# Substitutions in a minibinder against a Lachnospira phage protein

The target was a phage protein from Lachnospira.

Target sequence: MRVEFSNGNGKRVFISEVNNVDDAISDMSDYMENHRFNAMHMKARQLDNEWKIDVGSWTEFFYVSDYKDKDVDELKSALVEFNKYLQF

Starting binder sequence: SLLAALAAFKAEIESNPGMSADEAREKAREFVKRIKEQFGSPSNEDLIRVIIAVPAIVFRYNRQQ

Backbone model:
């Protein structure tokens, strides 16, 4: 499973390659903390070959690719749970 | 400091096995309330750390239970 980031300038930054959904979410969270992003939510939209992760920004997105069919529903479920914690 | 408080919160959550998901969430809510009161108007950096780090700690804990 491959995790990337884009700030809307047309370039993608490699974040990590991980073996599960929880590590993908952890690495995205760590990246946001280290780069001082505000995350309003983390919502996945499935594209043809990847997931586009909306963090509430107009230009900033994470991308998750190279996943198996079983990871699709798990990613959605894990992000729903994570979003419950962003509402403090 | 806020980073020291965050480290202590992380240790408190991770050292308490068998805590329910709702209990961990309530402790996180109380922690966020406490740091807002103690630090007043935190900087953008401090706010970003709370917004992401506290949810990530609780998420990881609840996924491991």
């Amino acid at each position: 499973m491959r995790v990337e980031f884009s700030n809307g300038n047309g370039k993608r930054v490699f974040i990590s390659e991980v073996n599960n959904v929880d590590d993908a979410i952890s690495d995205m969270s760590d990246y946001m903390e280290n780069h001082r992003f505000n995350a309003m939510h983390m919502k996945a939209r499935q594209l043809d070959n990847e997931w586009k992760i909306d963090v509430g920004s107009w230009t900033e997105f994470f991308y998750v690719s190279d996943y198996k069919d079983k990871d699709v529903d798990e990613l959605k479920s894990a992000l729903v749970e994570f979003n419950k914690y962003l509402q403090f | 400091s806020l980073l020291a408080a965050l480290a202590a919160f992380k240790a408190e959550i991770e050292s308490n096995p068998g805590m329910s998901a709702d209990e961990a969430r309530e402790k996180a809510r109380e922690f966020v309330k406490r740091i807002k009161e103690q630090f007043g108007s935190p900087s953008n950096e401090d706010l970003i750390r709370v917004i992401i780090a506290v949810p990530a700690i609780v998420f990881r804990y609840n996924r491991q239970q």

All structures and binding effects described here were predicted by computation, not measured at the bench.

## I48→R

Predicted affinity for I48→R, in binder helix 3: compromised. Neither the starting design nor this variant could be placed reliably on the target, so contacts could not explain the drop. The starting design remained the baseline.

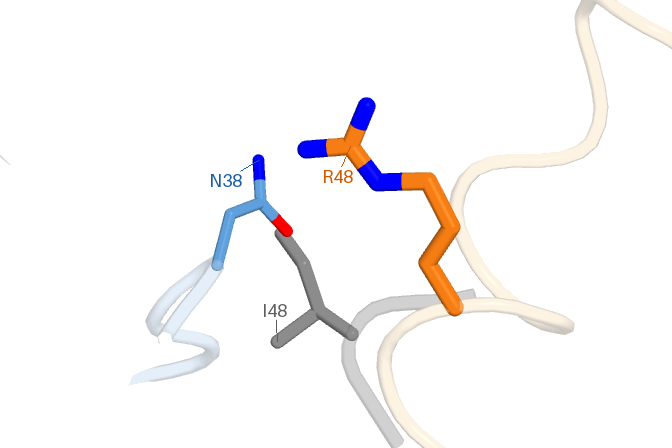
I48→R near target N38, with the old binder laid onto the new pose, the old side chain gray, the new one orange and the target blue. Here and below, any dashes link polar atoms that lie close in one sampled model; the text goes by what most predictions agree on, which may be fewer bonds.

## P55→A

The variant carried P55→A in binder helix 3; predicted affinity increased relative to the baseline. A well-defined pose emerged, with A55 nestled against target F82, Y85 and L86. Proline lacks the backbone NH that helices use for hydrogen bonding, so alanine probably regularized the helix while fitting this hydrophobic patch. The substitution was kept.

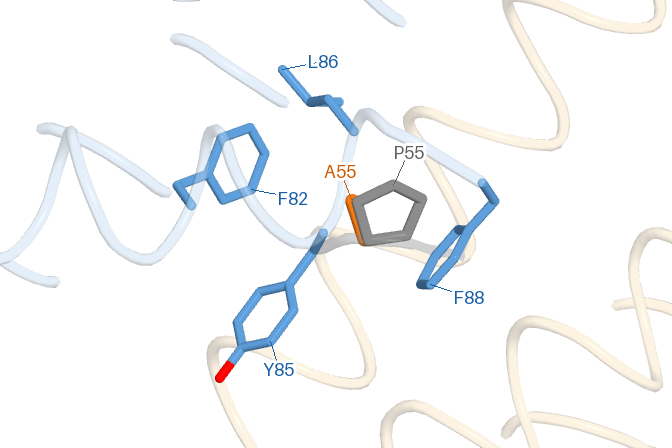
P55→A with target F82, Y85, L86 and F88.

## R63→V

Computed for R63→V, in binder helix 3: much weaker binding to the target. R63 had rested against target D22 and formed salt bridges with D22, E74 and E81. With valine, the pose became uncertain, plausibly because a short, neutral side chain could not engage this acidic cluster. R63 stayed.

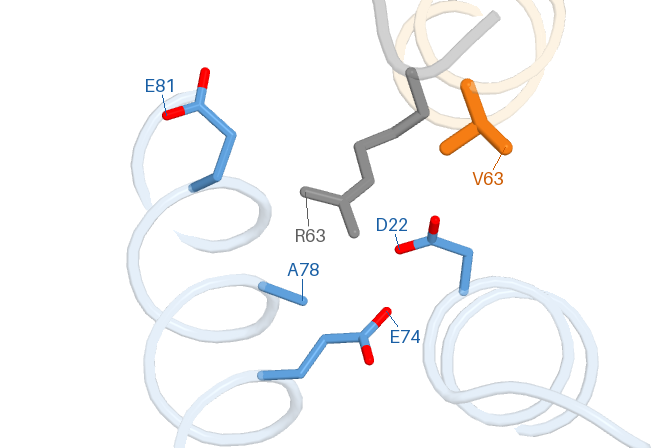
R63→V with target D22, E74, A78 and E81.

## R63→K

Versus the baseline, R63→K was predicted to bind far worse. Lysine preserved the positive charge but gave no dependable pose. Taken with valine, this suggested that bridging target D22, E74 and E81 required arginine's reach and its broad, hydrogen-bonding guanidinium group. The baseline was unchanged.

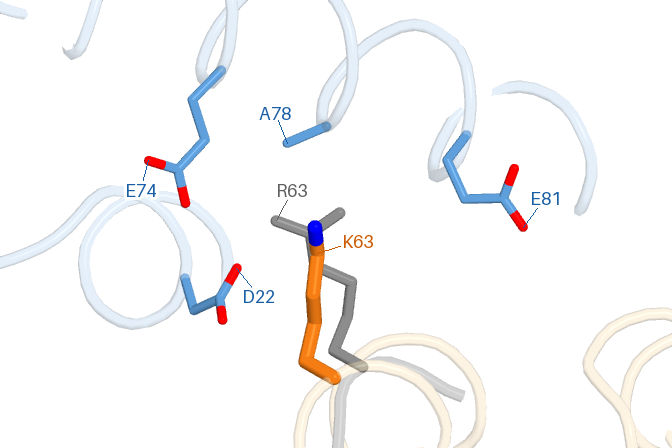
R63→K with target D22, E74, A78 and E81.

## A53→R

As for A53→R, in helix 3, the modelled binder ended up binding about as well as before. Alanine had touched target E33, and arginine kept that contact while adding a salt bridge to it. The cost of desolvating and ordering a long side chain may have cancelled the attraction. A53 was retained.

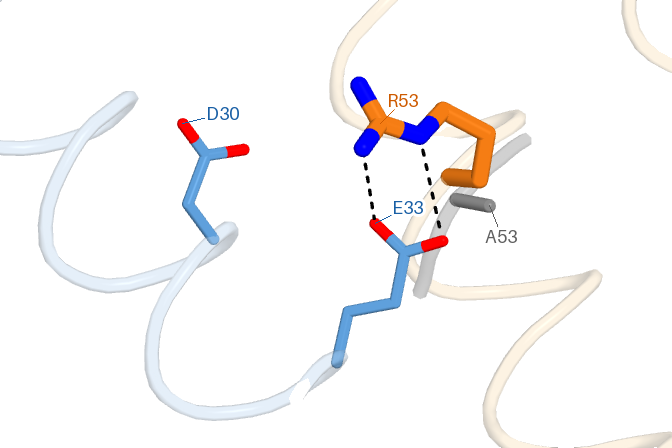
A53→R with target D30 and E33.

## A55→F

Predicted affinity for A55→F: severely compromised. Alanine had fitted against target F82, Y85 and L86, whereas the phenylalanine variant had no reliable placement. Although the patch was hydrophobic, it probably left too little room for a ring. Together with the proline result, this pointed to a need for a small, helix-friendly residue, and A55 stayed.

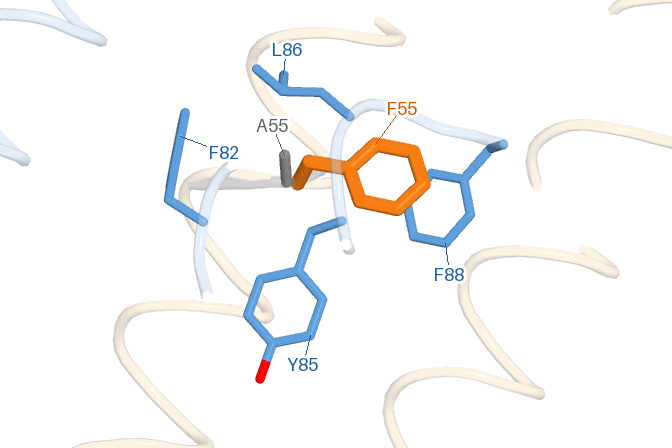
A55→F, laid onto the earlier design's pose, with target F82, Y85, L86 and F88.

## R60→W

The variant carried R60→W in binder helix 3; predicted affinity roughly matched the baseline. Arginine had only grazed target S26, while tryptophan lay against D22 and S26. That polar surface presumably offered an aromatic ring little reward. The substitution was not kept.

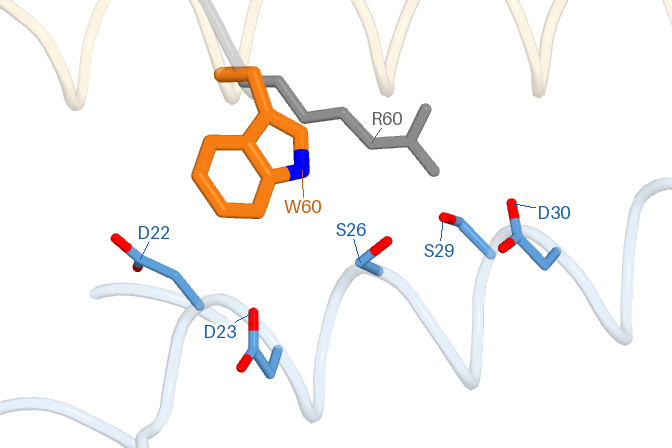
R60→W with target D22, D23, S26, S29 and D30.

## A28→M

Computed for A28→M, in binder helix 2: essentially unaltered binding to the target. Methionine kept alanine's contact with target F88 and also reached Y85. Meanwhile, binder I51 switched from target L86 to F88, and binder V54 lost contact with F88, suggesting that packing was merely redistributed. The baseline kept A28.

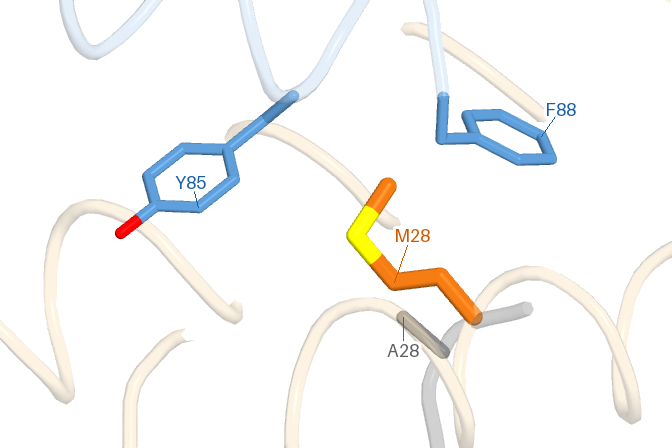
A28→M with target Y85 and F88.

## I52→N

Versus the baseline, I52→N in binder helix 3 was predicted to bind better. Isoleucine had leaned on target S29, M32, E33 and M40. Asparagine instead met target N38 and hydrogen-bonded to the backbone of A39. Binder R49 lost its hydrogen bond to the target E33 backbone, and binder I51 lost contact with target M40. The new, directional bond to the target loop apparently outweighed those losses, and N52 joined the baseline.

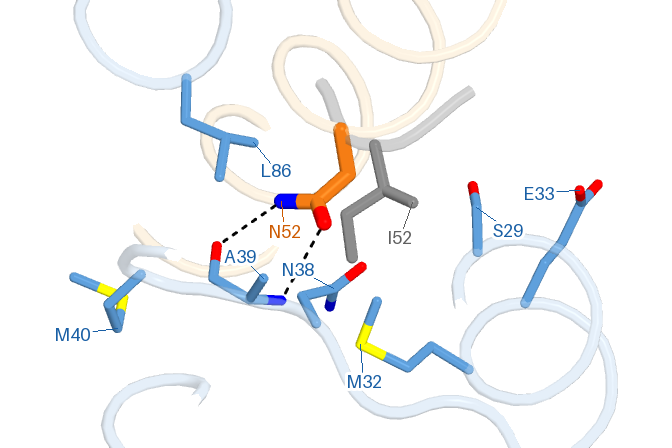
I52→N with target S29, M32, E33, N38, A39, M40 and L86.

## N52→E

As for N52→E, the modelled binder ended up binding far worse. Where asparagine had engaged target N38 and the A39 backbone, glutamate left the pose unresolved. Being longer, negatively charged and unable to donate a side-chain hydrogen bond, it probably could not reproduce the amide's fit to the loop. N52 stayed.

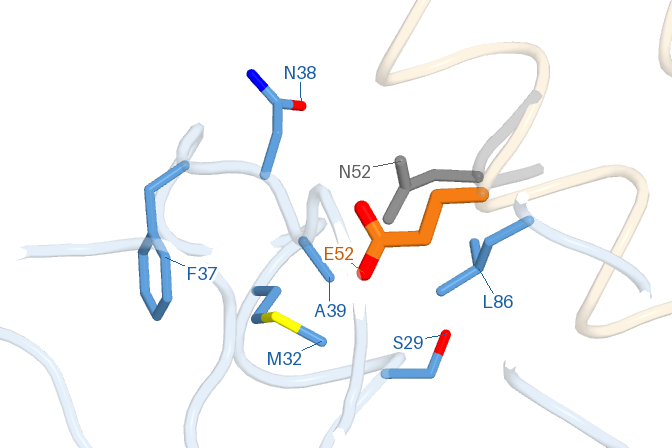
N52→E with target S29, M32, F37, N38, A39 and L86.

## F59→K

Predicted affinity for F59→K, in binder helix 3: severely compromised. The phenyl ring had sat among target D22, I25, A78, E81, F82 and Y85, and with lysine no convincing pose remained. F59 likely served as a hydrophobic anchor, which a flexible, charged chain could not replace even with acidic residues nearby. F59 was retained.

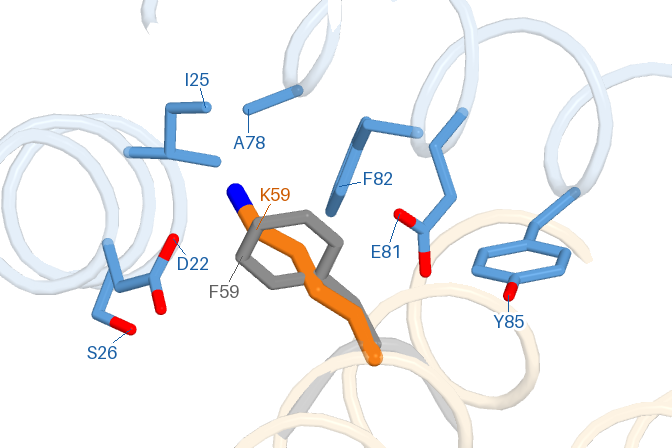
F59→K, laid onto the earlier design's pose, with target D22, I25, S26, A78, E81, F82 and Y85.

## A56→K

The variant carried A56→K in binder helix 3; predicted affinity increased relative to the baseline. Alanine had scarcely reached target S29 and F82. Lysine extended along S29 and formed salt bridges with target D30 and E33. It seemed to fill an underused site and complement the acidic helix face, so K56 was carried forward.

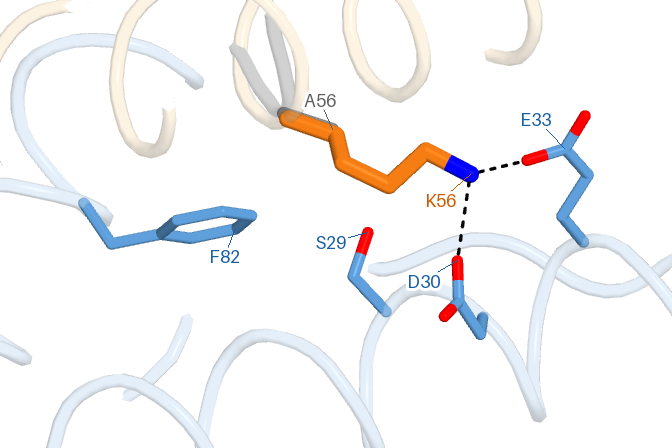
A56→K with target S29, D30, E33 and F82.

## N52→G

Computed for N52→G: much weaker binding to the target. The contact with target N38 and the bond to the A39 backbone gave way to a faint brush with target S29, and binder I48 lost contact with target M40. Removing the amide likely released the loop, and glycine may also have loosened the binder helix. The baseline kept N52.

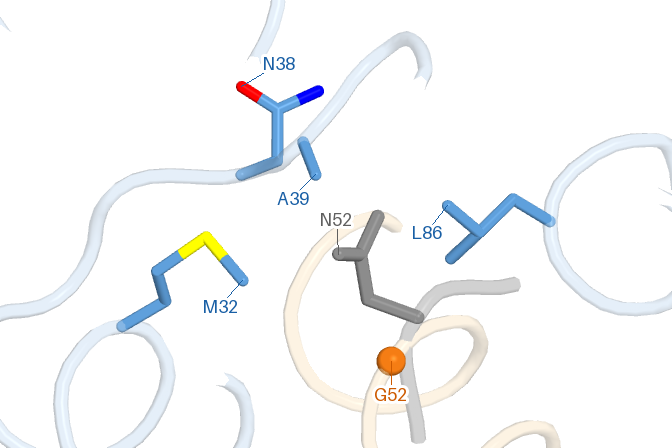
N52→G with target M32, N38, A39 and L86.

## R25→E

Versus the baseline, R25→E in binder helix 2 was predicted to bind better. Glutamate preserved arginine's packing against target Y85 and F88 and added a salt bridge with K84. Presenting an opposite charge to that lysine plausibly explained the gain, even though binder I48 and V54 lost their respective contacts with target M40 and F88. E25 entered the baseline.

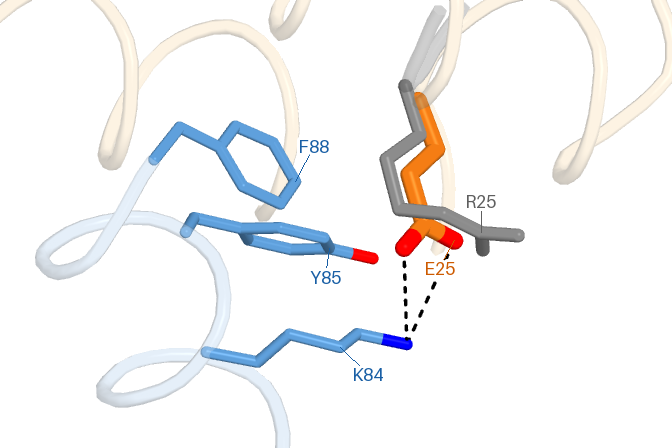
R25→E with target K84, Y85 and F88.

## N52→M

As for N52→M, the modelled binder ended up binding far worse. Methionine traded target N38 and A39 for packing against S29, M32, F82 and L86. Elsewhere, binder E45 and R63 gained salt bridges with target R36 and E74, respectively, and binder R49 regained its bond to the target E33 backbone. These additions did not compensate. Isoleucine, glutamate, glycine and methionine had all fared worse than asparagine, suggesting that its specific bond to the loop mattered more than broader contact. N52 stayed.

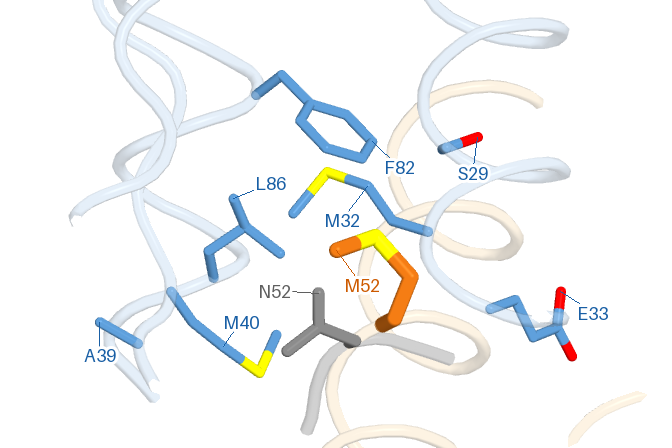
N52→M with target S29, M32, E33, A39, M40, F82 and L86.

## I48→R on the updated baseline

Predicted affinity for I48→R: about unaltered. Isoleucine had touched target N38, while arginine rested on target M40, seemingly an even exchange along the loop. The same substitution had hurt the starting design, so its effect appeared to depend on the surrounding sequence. I48 was retained.

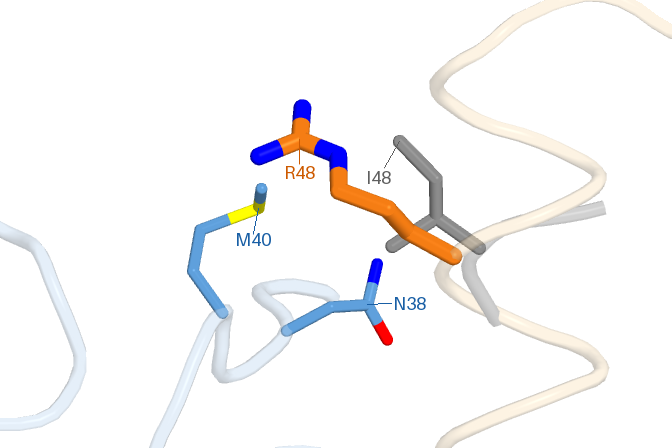
I48→R with target N38 and M40.

## Final design: R25→E, I52→N, P55→A and A56→K

The best design combined these substitutions, had a confidently modelled interface and was predicted to bind far better than the start.

Final binder sequence: SLLAALAAFKAEIESNPGMSADEAEEKAREFVKRIKEQFGSPSNEDLIRVINAVAKIVFRYNRQQ

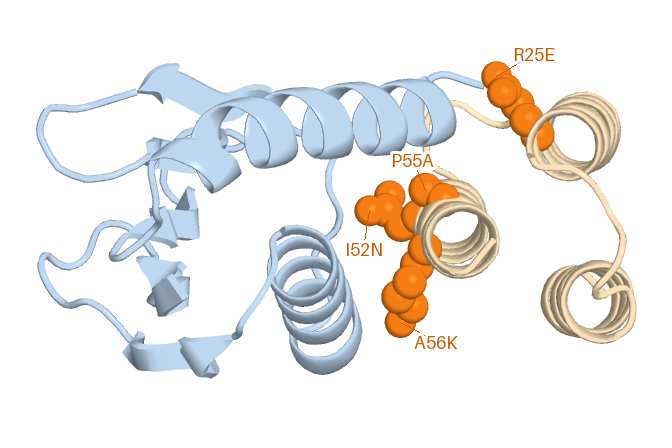
The whole final complex, with the target pale blue, the binder pale orange and side chains that differ from the start as orange spheres.

## What the predictions favored

Binder helix 3 carried most of the interface. The predictions favored asparagine at 52 for the target's A39 backbone, a small helix-forming residue at 55 against target F82, Y85 and L86, and phenylalanine at 59 between the target helices bearing I25 and F82. They also favored well-placed charges: arginine at 63 for target D22 and E81, lysine at 56 for target D30 and E33, and glutamate at 25, in helix 2, for target K84.

The predictions argued against proline or bulk at binder position 55, lysine at 59, hydrophobic, acidic or glycine replacements at 52, and exchanging R63 even for lysine. Larger side chains at 28, 53 and 60 added contacts without improving predicted binding, suggesting that this target rewarded precise fit and chemistry more than additional contact alone.